# Nanobody mutations at a helical site on an Algoriphagus PIN domain

The chosen site on this PIN domain-containing protein from Algoriphagus mixes hydrophobic and charged side chains on a mostly helical surface. A nanobody binding here has to cover nonpolar groups without stranding charges away from water or a partner. All structures and binding outcomes below are computed, not measured.

Target sequence: MASSYFLDSDVILDFLLKRLPFNIGAKQIFQLSFNHRVKIFVSSLAITNVHYICTKAVGKEESLLLLEELADLVKILSVGEKEIFSAMKSGFPDFEDAIQHFTALQDSQIEGIITRNTADFRKSKLPIYSPESFLALFK

Starting nanobody: DVQLQESGGGLVQAGGSLRLSCAASGSLDDFVMVGWWRQAPGKEREFVARISITGSIKLADSVKGRFTISIDSAENTLALQMNRLKPEDTAVYYCFAYDGTSYWGQGTQVTVSS

Computed backbone of the complex, before any changes:
């Protein structure tokens, strides 16, 4: 069984927009998913944010092709009322990161969250990995 | 600045085959996505096929089973093998690459006679 991890939107953008130097680790994470070594989960909120940012960078049609690429590599978890209310009460420094955290908790198989902003997830009950520390698990 | 150069277009009879190639000035393995789009006269440019940086392949429904897309890493070329060509495949075919910036080739004409 491939292990399951939740991925923050910034890592998605590092990959899709080739944001140097962070794109290298992001590519390796998505290669693990493509090779069925890991299951990657993202939130529906992350998808809308990624669409918005990619559209500004490359235009609407190309952005949708990038989202189709992403959809082949990830499973999408819905953000609902429960996640929003939990985030509002959470005390996380960043509201969006709180939503990501509570969305990741929907599936008990998710073993951790991958993010460049590990400090923003310091209140998380799940293990938090940078892309670098995550990739070290597969060495 | 990335340069893309297509080759292999031409005239072919329906049912025939044609192989398009695209040479890139940068390593094709470093792009987030590379692929082929086409534009028939009087129509909007449409997606044909692409390969992502992770090796994931997508083909338009209209060409599935007939076209194959591949990268030759040794030659650093993107190829489109087109089999069982139809008059509806007549178009200018454009090589496309994306690495944070979008790059387009000049296009190569494919004409399929009935």
């Amino acid at each position: 069984m491939a292990s399951s991890y939740f991925l923050d939107s910034d890592v998605i953008l590092d990959f899709l927009l080739k944001r140097l130097p962070f794109n290298i680790g992001a590519k390796q994470i998505f290669q693990l998913s493509f090779n069925h070594r890991v299951k990657i989960f993202v939130s529906s909120l992350a998808i809308t944010n990624v669409h918005y940012i990619c559209t500004k960078a490359v235009g609407k049609e190309e952005s949708l092709l990038l989202l189709e690429e992403l959809a082949d590599l990830v499973k999408i978890l819905s953000v609902g009322e429960k996640e929003i209310f939990s985030a509002m009460k959470s005390g996380f420094p960043d509201f969006e990161d709180a939503i990501q955290h509570f969305t990741a908790l929907q599936d008990s198989q998710i073993e951790g969250i991958i993010t460049r902003n590990t400090a923003d997830f310091r209140k998380s009950k799940l293990p938090i990995y940078s892309p670098e520390s995550f990739l070290a698990l597969f060495k | 600045d990335v340069q893309l150069q297509e080759s292999g277009g031409g005239l072919v009879q329906a049912g025939g085959s044609l192989r398009l190639s695209c040479a890139a000035s940068g390593s094709l393995d470093d792009f987030v996505m590379v692929g082929w789009w086409r534009q028939a006269p009087g129509k909007e440019r449409e997606f044909v096929a692409r390969i992502s940086i992770t090796g994931s392949i997508k083909l338009a429904d209209s060409v599935k089973g007939r076209f194959t897309i591949s990268i030759d890493s040794a030659e650093n070329t993107l190829a489109l093998q087109m089999n069982r060509l139809k008059p509806e495949d007549t178009a200018v075919y454009y090589c496309f690459a994306y690495d944070g910036t979008s790059y387009w080739g000049q296009g190569t004409q494919v004409t399929v006679s009935s």

Numbering is sequential along each chain, not by an antibody scheme. Every mutation is in the binder, and each variant is built on and compared with the incumbent, the best design so far. The starting design has no reliably placed binding pose.

## The CDR1 and CDR3 loops

L28I alters a CDR1 leucine with no assignable contacts. Its predicted effect on binding is neutral, and it is not kept. Ile28 makes no consistent contact with the target.

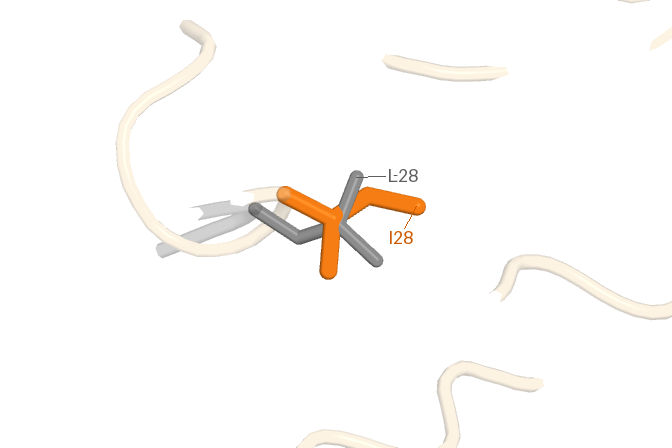
L28I, with no target residue near enough to draw; close-ups show the old side chain in gray, the new in orange and target residues in blue. Only one of the repeated predictions is pictured each time, with dashes for its possible hydrogen bonds; the discussion ignores those that don't recur across predictions.

S102Y replaces a CDR3 serine, also without known partners. Predicted binding comes out about equal, and the starting design stays. The pose remains uncertain despite the added aromatic ring.

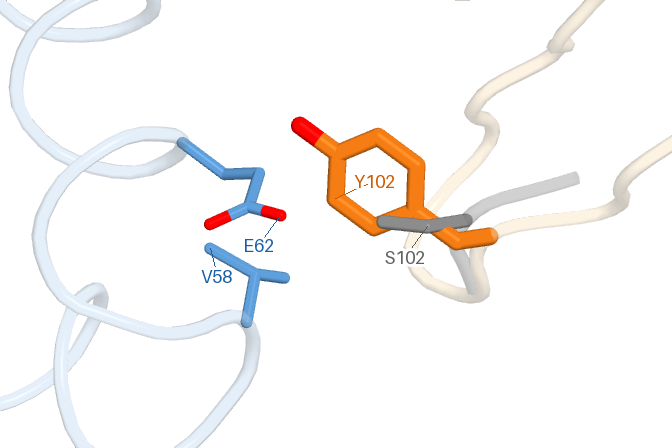
S102Y with target Val58 and Glu62.

## CDR2 and the target's helices

T54V swaps a hydroxyl for a methyl at a CDR2 residue with no defined contacts. The mutation is predicted to be strongly stabilizing for binding, and the variant becomes the incumbent. A pose emerges, with Val54 against target Phe15, Phe30, Gln31, Phe34 and Leu73 and its backbone hydrogen bonded to Gln31. This largely hydrophobic pocket probably favors valine because burying threonine's hydroxyl costs hydration.

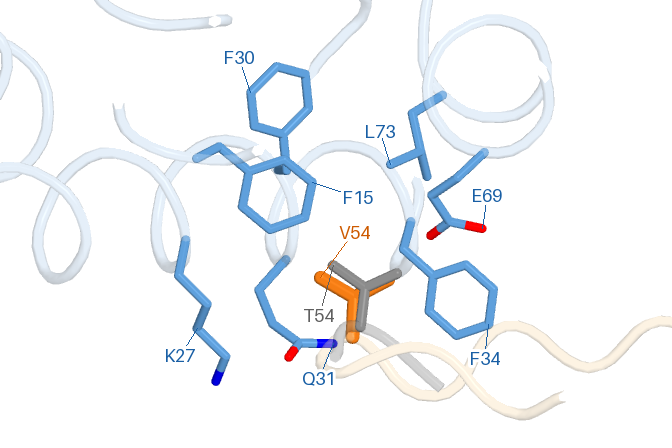
T54V with target Phe15, Phe30, Gln31, Phe34 and Leu73.

V54I adds one carbon to the valine in that pocket. It greatly reduces predicted binding and is discarded. Ile54 keeps the backbone bond and most contacts but loses target Phe30, suggesting that the longer side chain cannot seat as well.

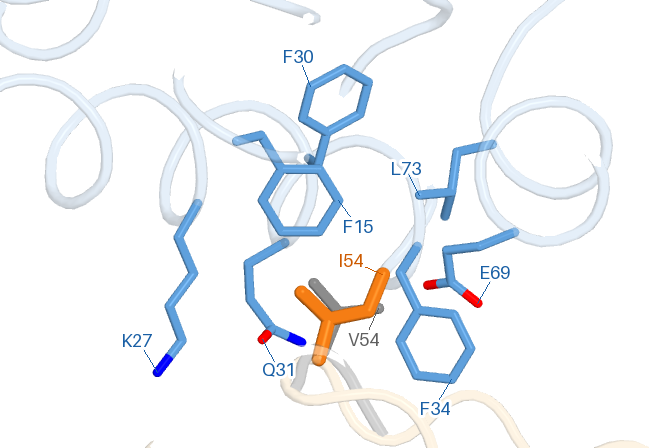
V54I with target Phe15, Phe30, Gln31, Phe34 and Leu73.

K58R replaces a CDR2 lysine that forms a salt bridge with target Glu68. Predicted affinity improves, and the mutation is kept. Arg58 lies against Glu68 and pairs with target Asp72, plausibly because its longer reach and broad guanidinium group suit these neighboring acids.

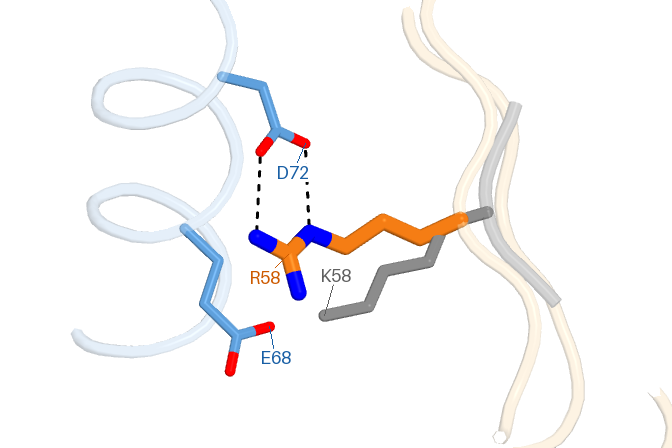
K58R with target Glu68 and Asp72.

D29S, M33L and S56N come together. In CDR1, Asp29 has no lasting contact and Met33 touches target Leu65; in CDR2, Ser56 touches target Phe34 and hydrogen bonds to Glu69. The variant is predicted to bind more strongly, and all three carry forward. Ser29 still finds no partner, Leu33 adds target Glu69, and Asn56 hydrogen bonds to both Glu69 and Asp72, although binder Arg50 loses its salt bridge to Glu69. The amide's extra bond may help, but its contribution is not isolated.

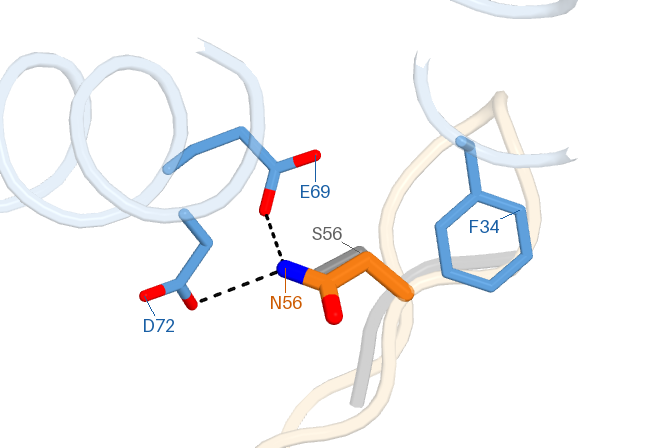
S56N with target Phe34, Glu69 and Asp72.

## Around the target's glutamates

L33P, I53V and S102A alter Leu33, on target Leu65 and Glu69; Ile53, on target Phe15 and Lys27; and Ser102, hydrogen bonded to target Glu62. The predicted effect is a large reduction, so the incumbent stands. Pro33 shifts to target Leu66, Val53 trades Lys27 for Glu69, and Ala102 makes no regular contact. Binder Val54 also loses target Gln31, suggesting a displaced CDR2 that cannot be blamed on any one mutation.

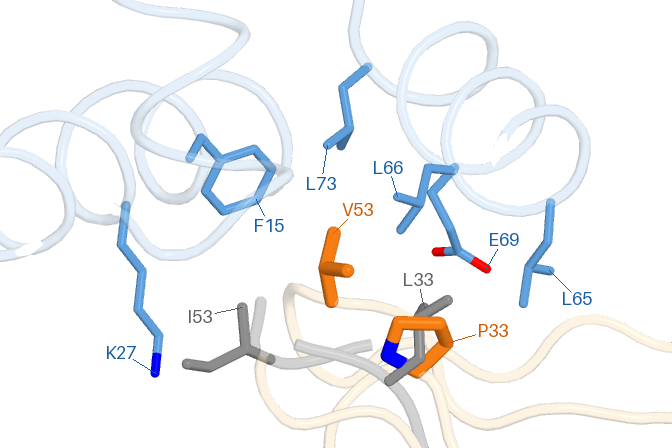
I53V and L33P with target Phe15, Lys27, Leu65, Leu66 and Glu69.

S52N enlarges a CDR2 serine that rests on target Glu69 and hydrogen bonds to it. Predicted binding comes out weaker, and serine stays. Asn52 retains the bond, but binder Asn56 loses its hold on Glu69. The larger residue probably crowds this network, despite new salt bridges from binder Arg50 and Arg58.

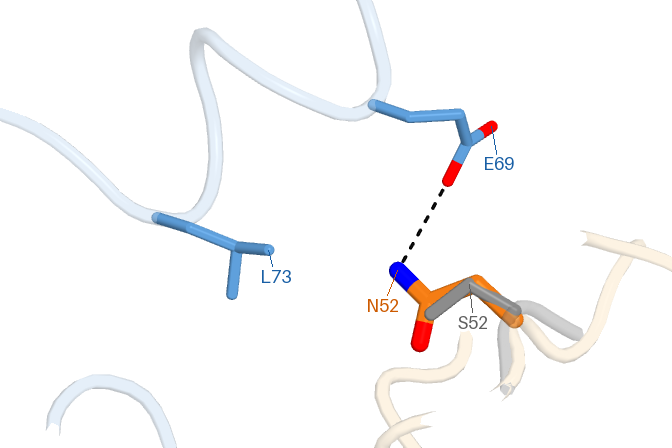
S52N with target Glu69 and Leu73.

S102Y is now tested where Ser102 hydrogen bonds to target Glu62. It is computed to be destabilizing for binding and is not adopted. Tyr102 touches target Val58 and Glu62 and bonds to the Glu62 backbone, while binder Leu33 and Asn56 lose packing on Glu69 and Arg50 loses Glu68. The ring may shift an established pose, which the starting design lacks.

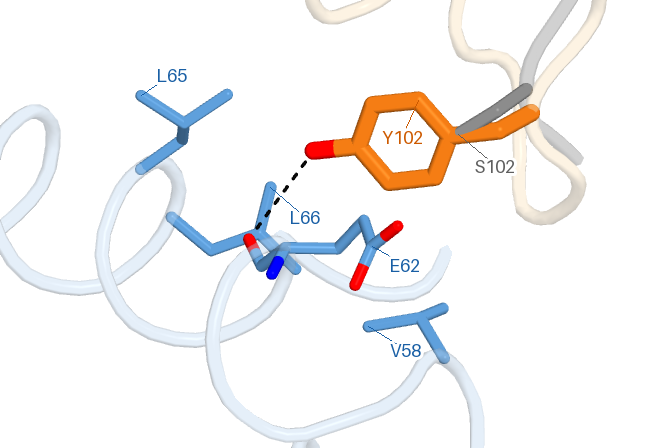
S102Y with target Val58, Glu62, Leu65 and Leu66.

## The CDR2 tip and its neighbors

V54Y puts an aromatic ring in place of the valine in the target's phenylalanine-lined pocket. It sharply reduces predicted binding and is dropped. Tyr54 touches the same residues and bonds to the backbone of target Lys27, but the backbone bond to Gln31 disappears, as does binder Ser52's bond to Glu69. The bulk probably pushes the loop out of position.

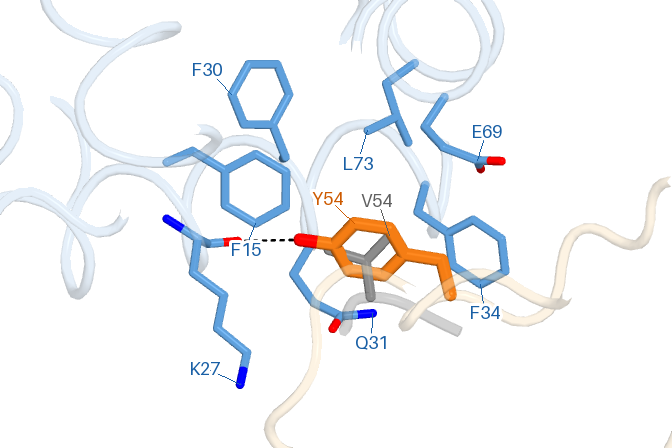
V54Y with target Phe15, Lys27, Phe30, Gln31, Phe34 and Leu73.

R50Y, S52R and V54N replace Arg50, paired with target Glu68; Ser52, bonded to target Glu69; and the pocket valine. Predicted affinity worsens greatly, and none is kept. No dependable pose remains. Removing a charge pair, crowding position 52 and placing an amide in a hydrophobic pocket could each contribute.

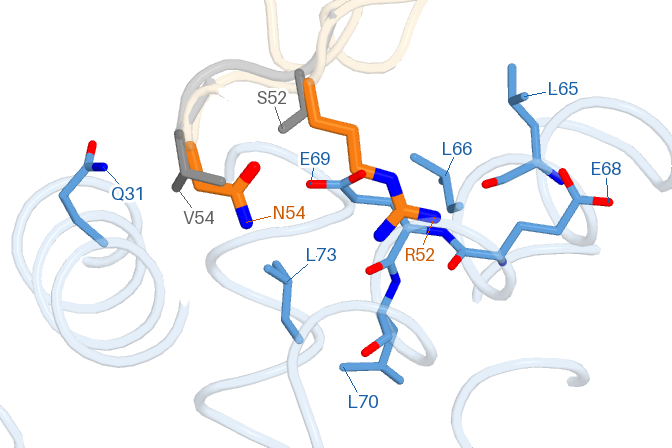
V54N and S52R laid onto the incumbent's pose, with target Gln31, Leu65, Glu68, Glu69 and Leu73.

L33I moves the branch point of the leucine touching target Leu65 and Glu69. The variant is predicted to bind about as strongly, leaving the incumbent in place. Ile33 keeps only Leu65, so the Glu69 contact appears dispensable.

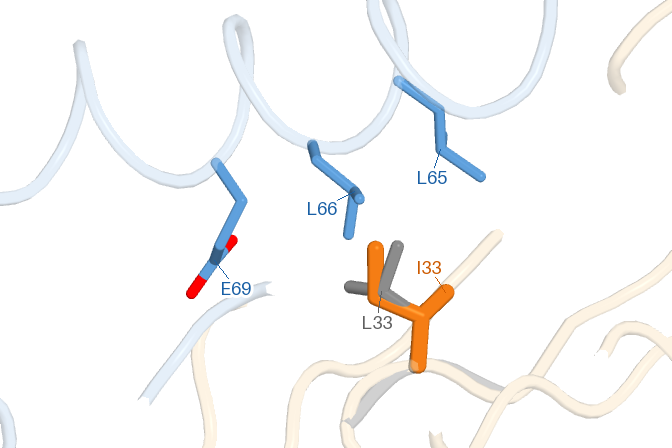
L33I with target Leu65, Leu66 and Glu69.

L33M returns the same leucine to methionine. The predicted effect is neutral, and leucine remains. Met33 touches both target Leu65 and Glu69, suggesting that several medium-sized nonpolar residues serve here and that M33L adds little to the earlier triple mutation.

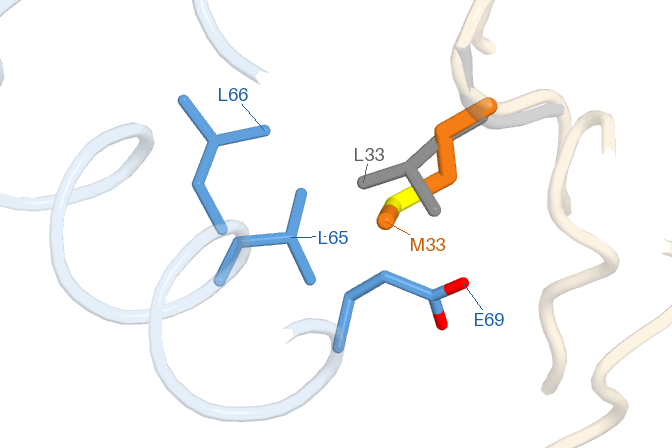
L33M with target Leu65, Leu66 and Glu69.

L33M, V54T and N56S revert the leucine on target Leu65, the pocket valine, and the asparagine linking target Glu69 and Asp72. Predicted binding comes out far weaker, and the set is rejected. The model no longer settles on a pose. Since L33M alone is neutral, the CDR2 mutations are the likelier cause.

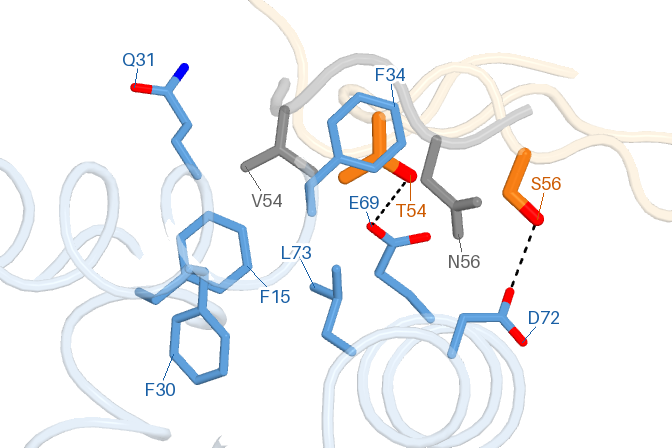
V54T and N56S with target Phe15, Phe30, Phe34, Glu69, Asp72 and Leu73.

V54T alone returns a hydroxyl to the pocket that valine fills. It is predicted to be destabilizing, though less so than the triple reversion, and valine stays. Thr54 holds target Phe30, Gln31 and Phe34 but loses Phe15 and Leu73, consistent with a preference for nonpolar surface. The pose survives, hinting that binder Asn56 helps sustain it.

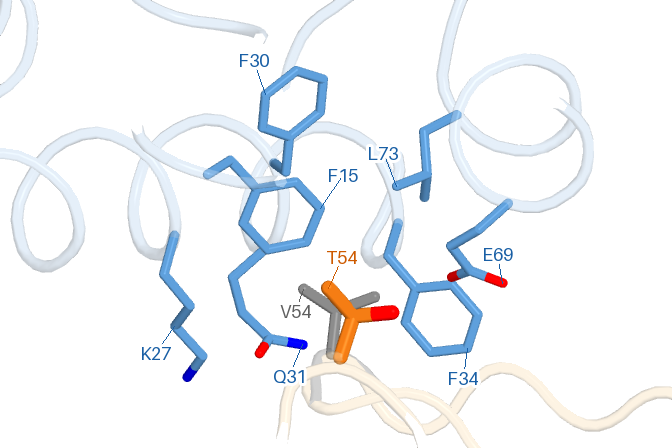
V54T with target Phe15, Phe30, Gln31, Phe34 and Leu73.

## Contacts across the CDR loops

S52I removes the hydroxyl that bonds to target Glu69. It greatly reduces predicted binding and is set aside. Ile52 touches Glu69 without bonding and reaches target Phe15, while binder Ile53 loses Phe15 and Lys27. Extra bulk again seems disruptive, now compounded by a missing hydrogen bond.

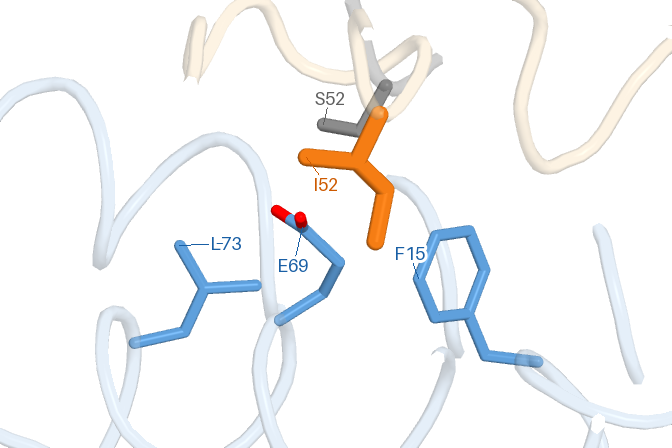
S52I with target Phe15, Glu69 and Leu73.

D30Y, L33R and V54P change CDR1 Asp30, whose backbone bonds to target Lys18, along with the leucine on target Leu65 and the pocket valine. Predicted affinity falls steeply, and the incumbent stands. The pose becomes indeterminate. Proline's constrained backbone and a charge beside Leu65 are plausible causes, neither tested alone.

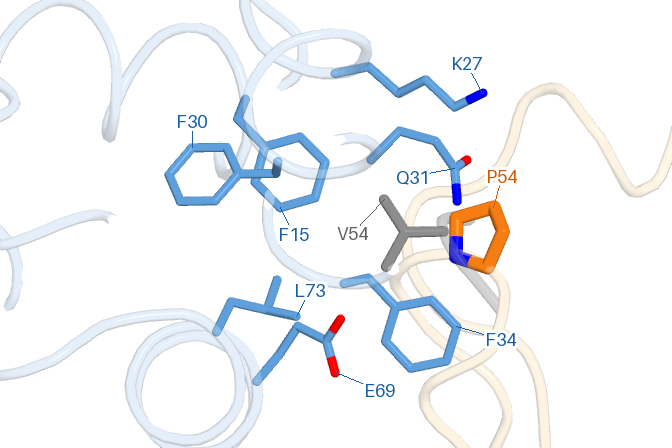
V54P laid onto the incumbent's pose, with target Phe15, Phe30, Gln31, Phe34 and Leu73.

I53V, G55L and Y98I alter Ile53, on target Phe15 and Lys27; Gly55, grazing target Phe34; and CDR3 Tyr98, which touches target Val58 and Leu66 and bonds to the Leu16 backbone. The variant is expected to bind about as strongly and is not adopted. Val53 and Leu55 keep their predecessors' contacts, while Ile98 lies on target Glu62 and Leu66. New packing by binder Val32, Leu33 and Trp37 may offset the lost polar bonds.

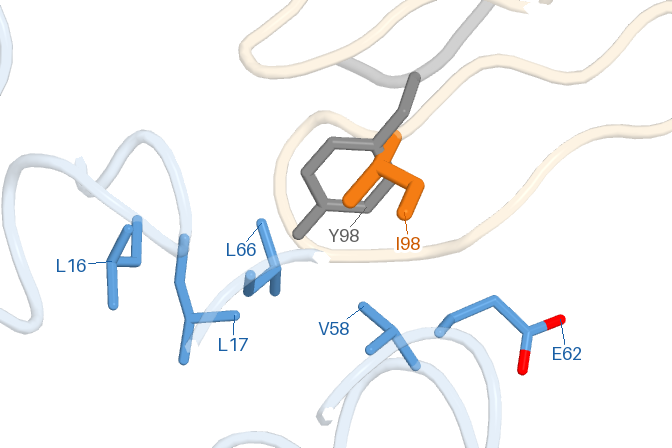
Y98I with target Leu16, Val58, Glu62 and Leu66.

## What the target wants

The best design carries D29S, M33L, T54V, S56N and K58R. It has a confidently modelled interface and is predicted to bind far better than the start.

Final nanobody: DVQLQESGGGLVQAGGSLRLSCAASGSLSDFVLVGWWRQAPGKEREFVARISIVGNIRLADSVKGRFTISIDSAENTLALQMNRLKPEDTAVYYCFAYDGTSYWGQGTQVTVSS

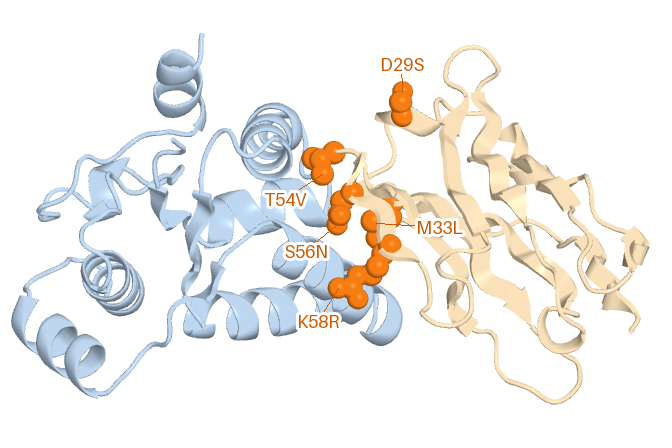
The final complex, with the target pale blue, the binder pale orange and side chains that differ from the start as orange spheres.

The predictions favor a binder anchored by CDR2. Position 54 calls for a compact nonpolar side chain in the target's Phe15, Phe30, Phe34 and Leu73 pocket, with valine the best tried. The target's Glu68, Glu69 and Asp72 favor hydrogen-bond donors and positive charge: a small serine at binder position 52, arginine at 58, and probably Asn56 and Arg50, neither tested alone.

Binder position 33 accepts leucine, isoleucine or methionine against target Leu65, which binder Trp37 and Phe96 also cover. Positions 53, 55 and 98 tolerate the one combination tried, while serine at 102 suits target Glu62 better than tyrosine does. The predictions disfavor larger or polar residues at 54 and added bulk at 52 or 102, where new contacts tend to come at the expense of existing ones.